Refining a nanobody against an Achromobacter recombinase

Our target is a recombinase from Achromobacter, possibly a single domain of it: MKGKPRTAVERRFHDLLCSVVGCAACRFGHSVVTHHVSVHHMRGRTRPGVQFFVLPLCAGHHQKGTGASWMKSVHEDKAEFVTRYGTQEHLLRLCVMFVLARGHNVPDAALCAAGIDPQVAAAALAMRQEGEGGAS

Our starting binder is a nanobody: QVQLVQSGGGLVQAGGSLRLSCAASVRLSSLRVIGWYRQAPGKQRELVADITSNGKTRYADSGKGRFTISRDNAKNTVYLQMNRLKPEDTAVYYCHALNHDGFDSTAWGQGTQVTVSS

Predicted starting complex, target first:
């Protein structure tokens, strides 16, 4: 099913995840930074806000057969992926909190998708922006 | 904060064996994954082997068939048994753990040198 083109807000959110987090499984599961990633959609294309239920994943963690042989992608073996890295919802929360902690705001829809209290997000962002506006 | 203390390692002849140990400051059941990485000079750090809280193991190709990861829950310790060592296994080996308790909870051991002479 072809969806509508992403809005500017959605594109910015995806770009932010890919550039700041990189592969969520590599970063949070292996302490490795990998920016050769694509956007994995956690939900079907018919739900509201589908473009905010996403994870940045490298090929080995996203799709079968293209990463190192030890890698288990979310599409290959979801149960093992969850055992090793947590639920997809958990990883999304980690991604959004990581981005906020680096001083990058996200859309309210992304906070909702990640289940993050907007007041917690605003406080974290306000403290970071008082210190400086770095990109990391 | 999880602390990982490594022991073992050292110099060994090609074809020999070593056993690395990594003691955790928490129960191993509280860790989602614990395992071993290695880094040779000028190379990227790479996974060697890991084991989940429920005992499922994973091995990188470089040591598959030669290396065995195991754990002793009573001692909160994970072991890497390395057999038929080759000069290309020479690296600093690091213990690494991923905690269950949420946001950005990882830990690294101090590293131990393994040197395999020809």
């Amino acid at each position: 099913m072809k969806g509508k083109p992403r809005t500017a807000v959605e594109r910015r959110f995806h770009d932010l995840l890919c550039s700041v987090v990189g592969c969520a499984a590599c970063r949070f599961g292996h302490s490795v930074v990998t920016h050769h990633v694509s956007v994995h959609h956690m939900r079907g294309r018919t739900r509201p806000g589908v473009q905010f239920f996403v994870l940045p994943l490298c090929a080995g963690h996203h799709q079968k057969g293209t990463g190192a042989s030890w890698m288990k992608s979310v599409h290959e073996d979801k149960a093992e992926f969850v055992t090793r890295y947590g639920t997809q919802e958990h990883l999304l929360r980690l991604c959004v909190m990581f981005v906020l902690a680096r001083g990058h705001n996200v859309p309210d829809a992304a906070l909702c998708a990640a289940g993050i209290d907007p007041q917690v997000a605003a406080a974290a962002l306000a403290m970071r922006q008082e210190g400086e506006g770095g990109a990391s | 904060q999880v602390q990982l203390v490594q022991s073992g390692g050292g110099l060994v002849q090609a074809g020999g064996s070593l056993r690395l140990s990594c003691a955790a400051s928490v129960r191993l059941s509280s860790l989602r994954v614990i395992g071993w990485y290695r880094q040779a000079p000028g190379k990227q750090r790479e996974l060697v082997a890991d084991i989940t809280s429920n005992g499922k193991t994973r091995y990188a190709d470089s040591g598959k068939g030669r290396f065995t990861i195991s754990r002793d829950n009573a001692k909160n310790t994970v072991y890497l048994q390395m057999n038929r060592l080759k000069p290309e296994d020479t690296a600093v080996y690091y213990c690494h753990a991923l905690n269950h308790d949420g946001f950005d909870s990882t830990a690294w051991g101090q590293g131990t040198q393994v040197t395999v002479s020809s």

We number residues sequentially along each chain, without an antibody numbering scheme. The site is largely helical and takes in the target's Arg27 to Ser31, a loop around Trp70, and much of the stretch from Asp77 to Leu94. The binder's CDR2 faces the target's Glu80, Thr83 and Arg84, with CDR1 alongside, while CDR3 lies near the target's Gly29 and Leu94. Every structure and outcome we discuss comes from computational prediction, and none has been measured.

1. We begin in the binder's CDR3, changing Asp104 to Asn and Thr106 to Gln, and predicted binding is greatly enhanced. The old side chains only graze the target. Asn104 now hydrogen bonds to the target's His90 and the backbone of Phe28 and Tyr85, and packs against Phe28 and Leu94. Gln106 bonds to the target's backbone at Arg27, Phe28 and Ser31, and also engages the Ser31 side chain. Amides can both donate and accept hydrogen bonds, which probably suits this exposed backbone, though we cannot divide the credit between them. The binder's Phe103 loses its packing on the target's Leu94 and Met97, but the variant still becomes the best design so far.

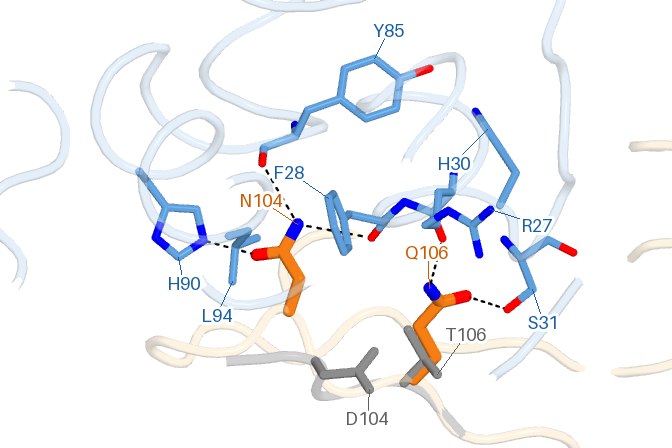
Asp104 to Asn and Thr106 to Gln near the target's Arg27, Phe28, Ser31, Tyr85 and His90, with old side chains gray, new ones orange and target residues blue. Each close-up shows one of several predicted models, with close polar atoms joined by dashes; the text counts only contacts that most of the models share.

2. Next come Tyr59 to Trp in CDR2 and Asn104 to Tyr in CDR3. Against the best design so far, predicted binding is much weaker. The binder's Tyr59 only brushes the target's Trp70, whereas Asn104 is well connected. A bulky ring is unlikely to reproduce the amide's hydrogen bonds, but there is no reliable pose to inspect, and either replacement could be responsible.

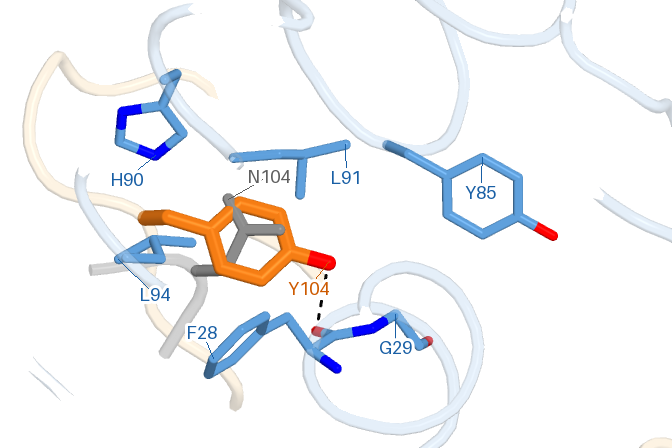
Asn104 to Tyr, with the target's Phe28, Tyr85, His90 and Leu94.

3. When we change Thr52 to Val in CDR2, predicted affinity decreases. Both side chains pack against the target's Thr83 and Arg84, so the contacts do not explain the loss. Valine has nearly the shape of threonine but lacks its hydroxyl, which may be useful in these polar surroundings.

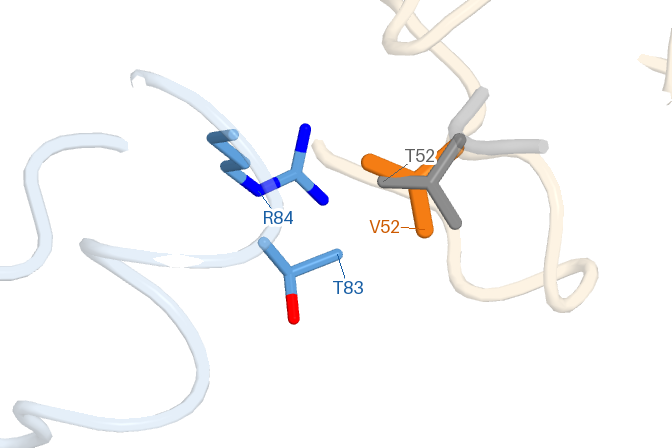
Thr52 to Val, beside the target's Thr83 and Arg84.

4. Applied together, Arg32 to Glu in CDR1 and Thr52 to Asp in CDR2 are predicted to be highly detrimental to binding. Beforehand, the binder's Arg32 rests on the target's Tyr85, and its Thr52 on Thr83 and Arg84. Acids might seem a good match for a site containing arginine, yet this variant cannot be placed with confidence. Lost packing or the added negative charge could be the cause.

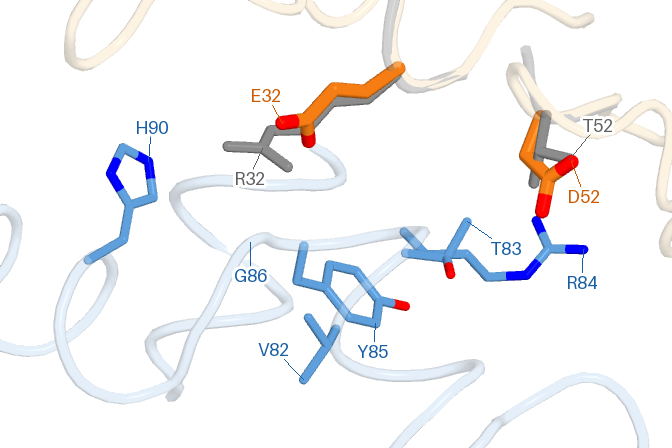
Arg32 to Glu and Thr52 to Asp, laid onto the earlier pose near the target's Thr83, Arg84 and Tyr85.

5. Here is the prediction for Phe103 to Thr in CDR3: binding is essentially flat. The ring only skims the target's His90 and Leu94, and threonine only skims Leu94. This position apparently contributes little now. We keep phenylalanine.

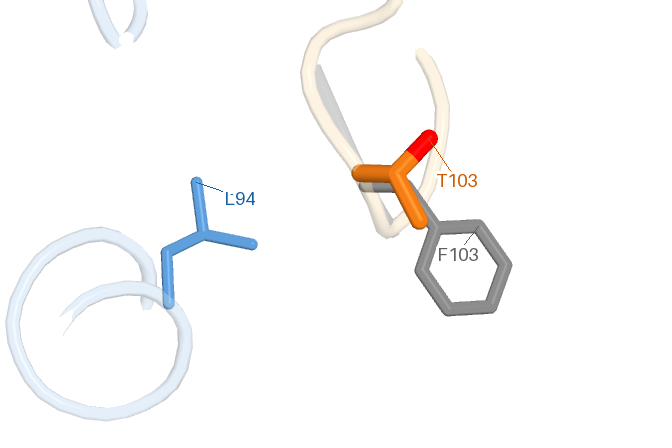
Phe103 to Thr, near the target's Leu94.

6. Now we change Val33 to Leu in CDR1, and modelled binding is sharply diminished. The binder's valine packs against the target's Arg84, while the leucine variant has no dependable pose. Both residues are hydrophobic, so we suspect shape: leucine reaches farther and may crowd this part of the interface.

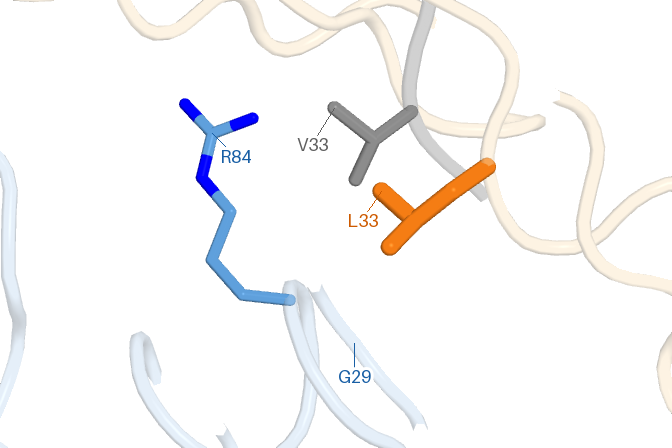
Val33 to Leu, with the target's Gly29 and Arg84.

7. Compare Arg32 to Thr with the best design so far, and predicted binding is much weaker. Arginine's packing on the target's Tyr85 gives way to a glancing contact with Thr83. The binder's His100 gains a hydrogen bond to the target's Arg84 backbone and packs on Tyr85. However, the binder's Asn104 loses its bond to the Tyr85 backbone, and Gln106 stops packing on the target's Ser31. So a replacement in CDR1 seems able to unsettle CDR3.

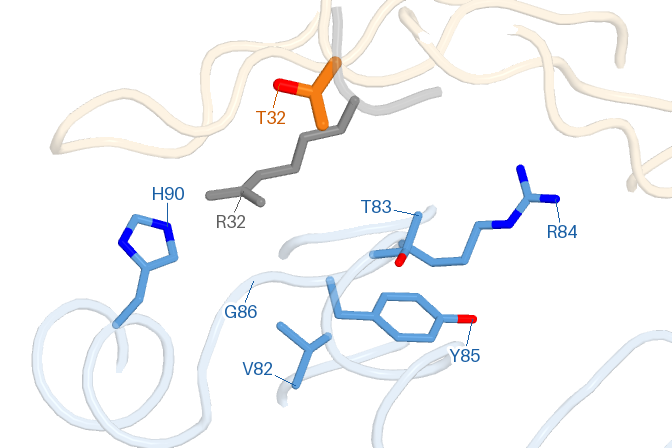
Arg32 to Thr, near the target's Thr83, Arg84, Tyr85 and His90.

8. With Thr52 to Arg and Tyr59 to Phe, both in CDR2, computed affinity decreases steeply. Threonine sits against the target's Thr83 and Arg84, where a long, positive side chain could bring crowding and repulsion. The binder's Tyr59, at the fringe near the target's Trp70, loses only a hydroxyl. Position 52 is the likelier cause, but the pose is too uncertain to check.

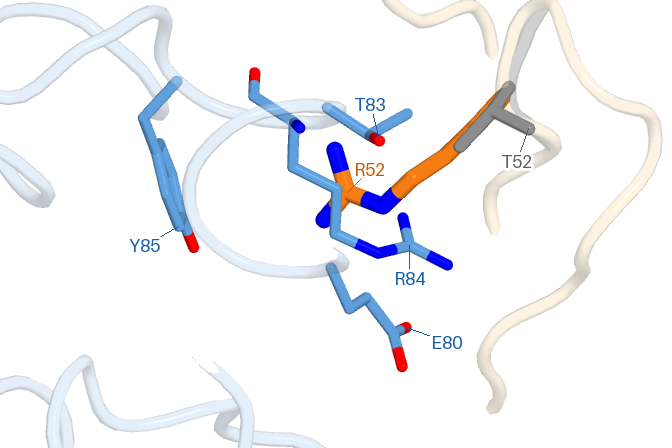
Thr52 to Arg, laid onto the earlier pose beside the target's Glu80, Thr83 and Arg84.

9. In combination, Val33 to Trp in CDR1 and Asp50 to Ala in CDR2 are predicted to be very detrimental to binding. Both original residues meet the target's Arg84, valine by packing and aspartate through a salt bridge. The variant adds bulk and removes the countercharge, and no convincing pose emerges. Either change might be enough.

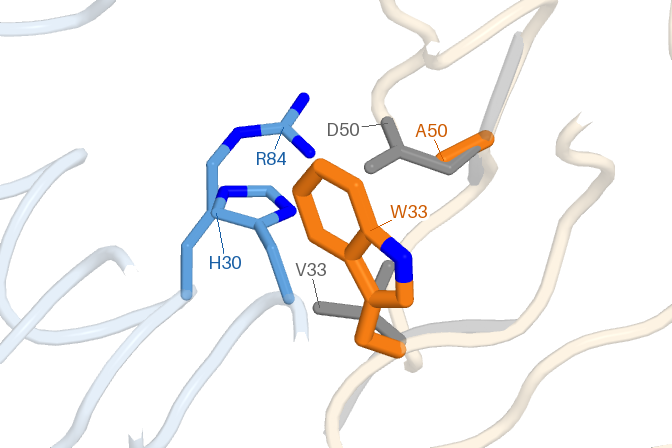
Val33 to Trp and Asp50 to Ala, laid onto the earlier pose by the target's His30 and Arg84.

10. For Val33 to Ala in CDR1 with Phe103 to Leu in CDR3, the computed call is that binding is about flat. Alanine gives up steady contact with the target's Arg84, while leucine, like phenylalanine, only grazes the target's His90 and Leu94. The binder's position 33 thus seems to tolerate shrinking much better than growing. We carry neither replacement forward.

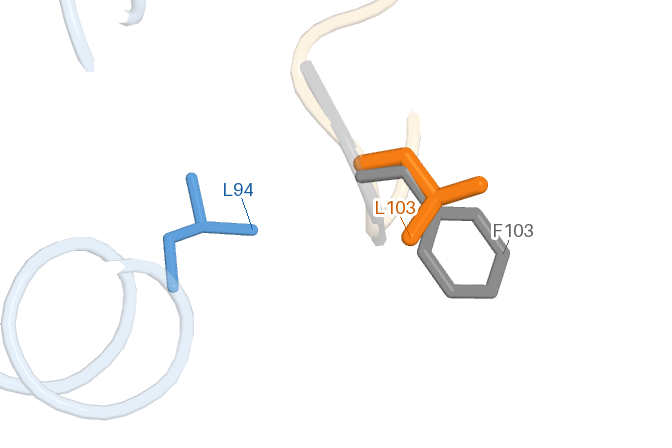
Phe103 to Leu, near the target's Leu94.

11. We change Gly102 to Glu in CDR3, and predicted binding is enhanced. Both residues make only marginal contact with the target's His90 and Leu94, which leaves the gain unexplained. Replacing a flexible glycine may steady the loop, though that is conjecture. This becomes the best design so far.

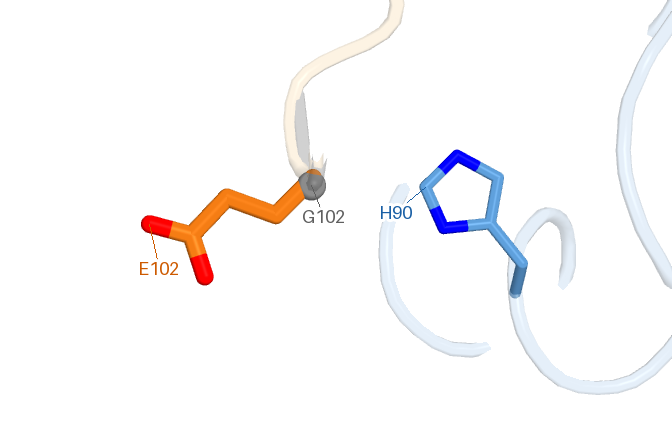
Gly102 to Glu, near the target's His90.

12. Staying in CDR3, we set Leu98 to Val and His100 to Arg against that design, and predicted binding is stronger. Valine packs on the target's Gly29 as leucine does, and neither residue at the binder's position 100 holds a steady contact. The binder's Val33 even loses its packing on the target's Arg84. The contacts offer no explanation, and we cannot credit either replacement alone. Both join the best design so far.

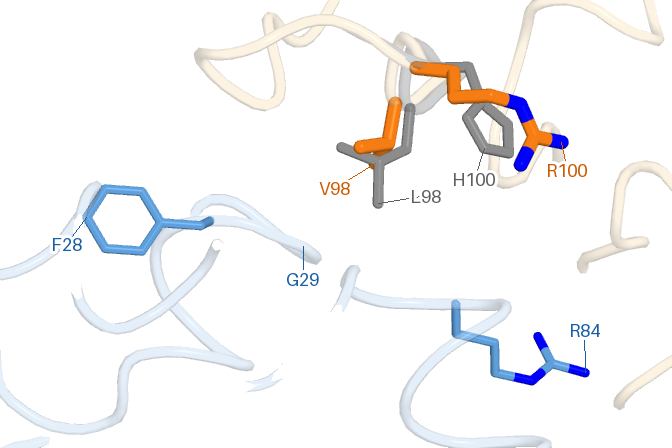
Leu98 to Val and His100 to Arg, with the target's Phe28, Gly29 and Arg84.

13. As a result of Lys56 to Tyr and Thr57 to Glu in CDR2, expected affinity decreases. Tyrosine packs on the target's Glu80 and Thr83 but cannot keep lysine's salt bridge to Glu80. The binder's position 57 remains barely within reach of the target's Arg84, so the new acid forms no bridge of its own. The lost charge pair is a plausible cause, though it is not tested alone.

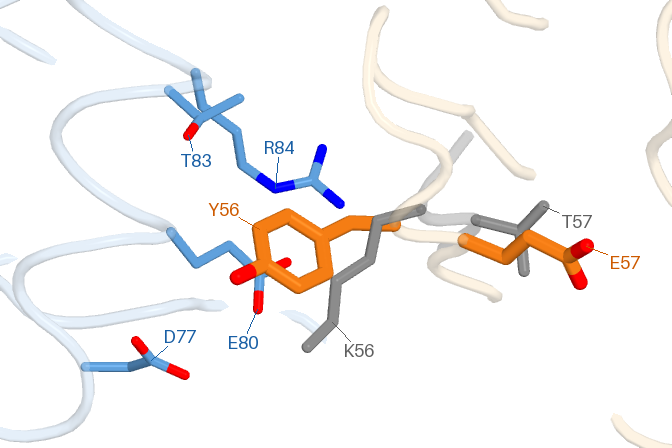
Lys56 to Tyr and Thr57 to Glu, near the target's Glu80, Thr83 and Arg84.

14. Applied to this binder, Asp50 to Ser and Thr52 to Ser in CDR2 are predicted to be strongly detrimental to binding. Serine lacks the charge that pairs Asp50 with the target's Arg84, and the methyl group that probably helps Thr52 pack on Thr83 and Arg84. We get no trustworthy pose. Small polar residues apparently cannot stand in for this pair.

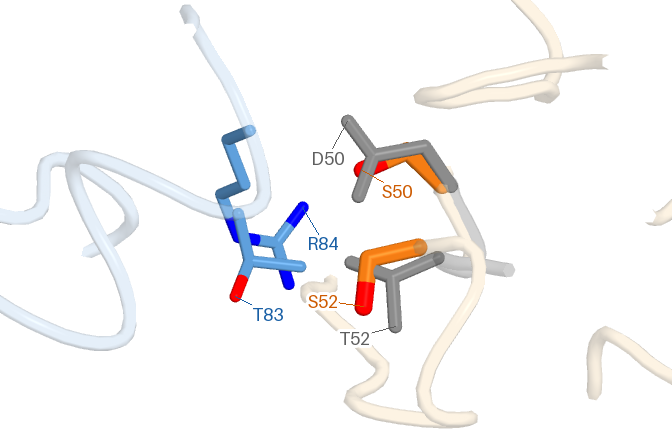
Asp50 to Ser and Thr52 to Ser, laid onto the earlier pose beside the target's Thr83 and Arg84.

15. Here is the prediction for Arg32 to Tyr in CDR1: binding is far down. In the best design so far, this arginine packs on the target's Arg84 and Tyr85 and hydrogen bonds to His90. The tyrosine variant has no reliable placement. Taken with threonine and glutamate, this suggests that the position needs arginine's combination of flexible reach and a positive, hydrogen-bonding tip.

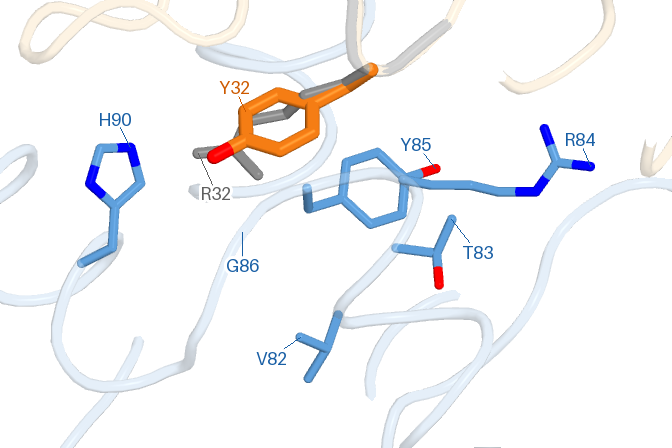
Arg32 to Tyr, laid onto the earlier pose near the target's Arg84, Tyr85 and His90.

16. We change Arg58 to Leu in CDR2 and Phe103 to Ile in CDR3, and modelled binding is diminished. Leucine keeps the packing on the target's Trp70 and Arg84, adds Lys72, and removes a positive charge close to Arg84. But it cannot make arginine's hydrogen bond to the Trp70 backbone. The binder's position 103 remains peripheral and has tolerated other replacements, so that lost bond is the likelier cause.

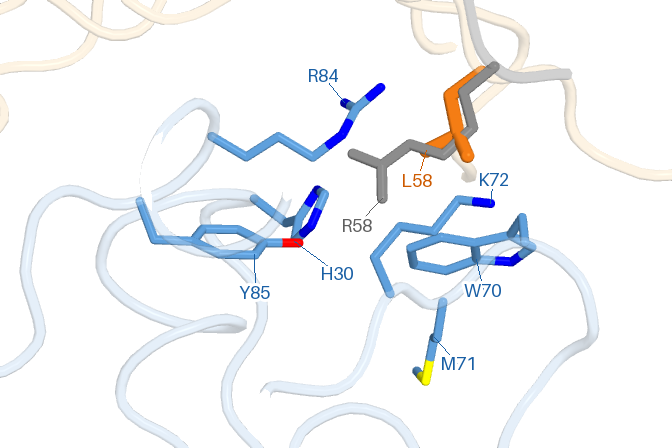
Arg58 to Leu, with the target's Trp70, Lys72 and Arg84.

The best design overall is variant 12, which is predicted to bind far better than the start and has a confidently modelled interface. It carries Leu98 to Val, His100 to Arg, Gly102 to Glu, Asp104 to Asn and Thr106 to Gln, all in CDR3.

Here is its sequence: QVQLVQSGGGLVQAGGSLRLSCAASVRLSSLRVIGWYRQAPGKQRELVADITSNGKTRYADSGKGRFTISRDNAKNTVYLQMNRLKPEDTAVYYCHAVNRDEFNSQAWGQGTQVTVSS

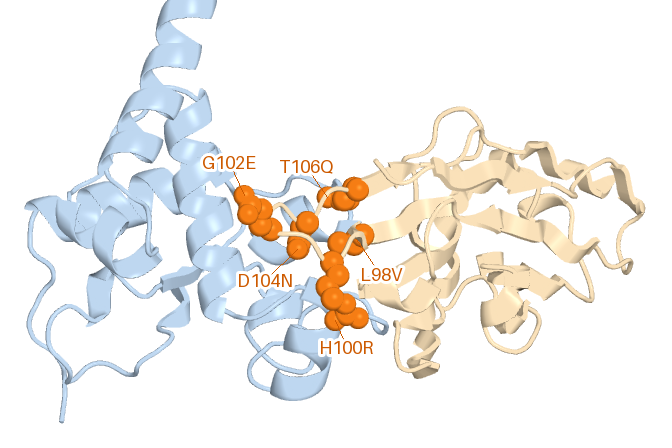
The whole final complex, with the target pale blue, the binder pale orange and the side chains that differ from the start as orange spheres.

So what does this target want? The predictions favor amides at binder positions 104 and 106, bonding to the target's backbone around Phe28 and Tyr85. They favor arginine at 32 against the target's Tyr85 and His90, and threonine at 52 against Thr83 and Arg84. They also support keeping the binder's Asp50 and Lys56 for salt bridges to the target's Arg84 and Glu80, and Arg58 for the Trp70 backbone, although these three are only ever replaced alongside other residues.

The binder's framework completes the modelled interface, with Tyr37, Leu47, Asp61 and Trp108 meeting the target's His30, Trp70, Ser69 and Ser31, respectively, and none of these is varied. In CDR3, the predictions favor Glu102 and the pairing of Val98 with Arg100 for reasons we cannot see, while position 103 appears permissive. They argue against anything larger than valine at binder position 33, against adding bulk or charge at 52, and against trading a salt bridge or backbone hydrogen bond for packing alone.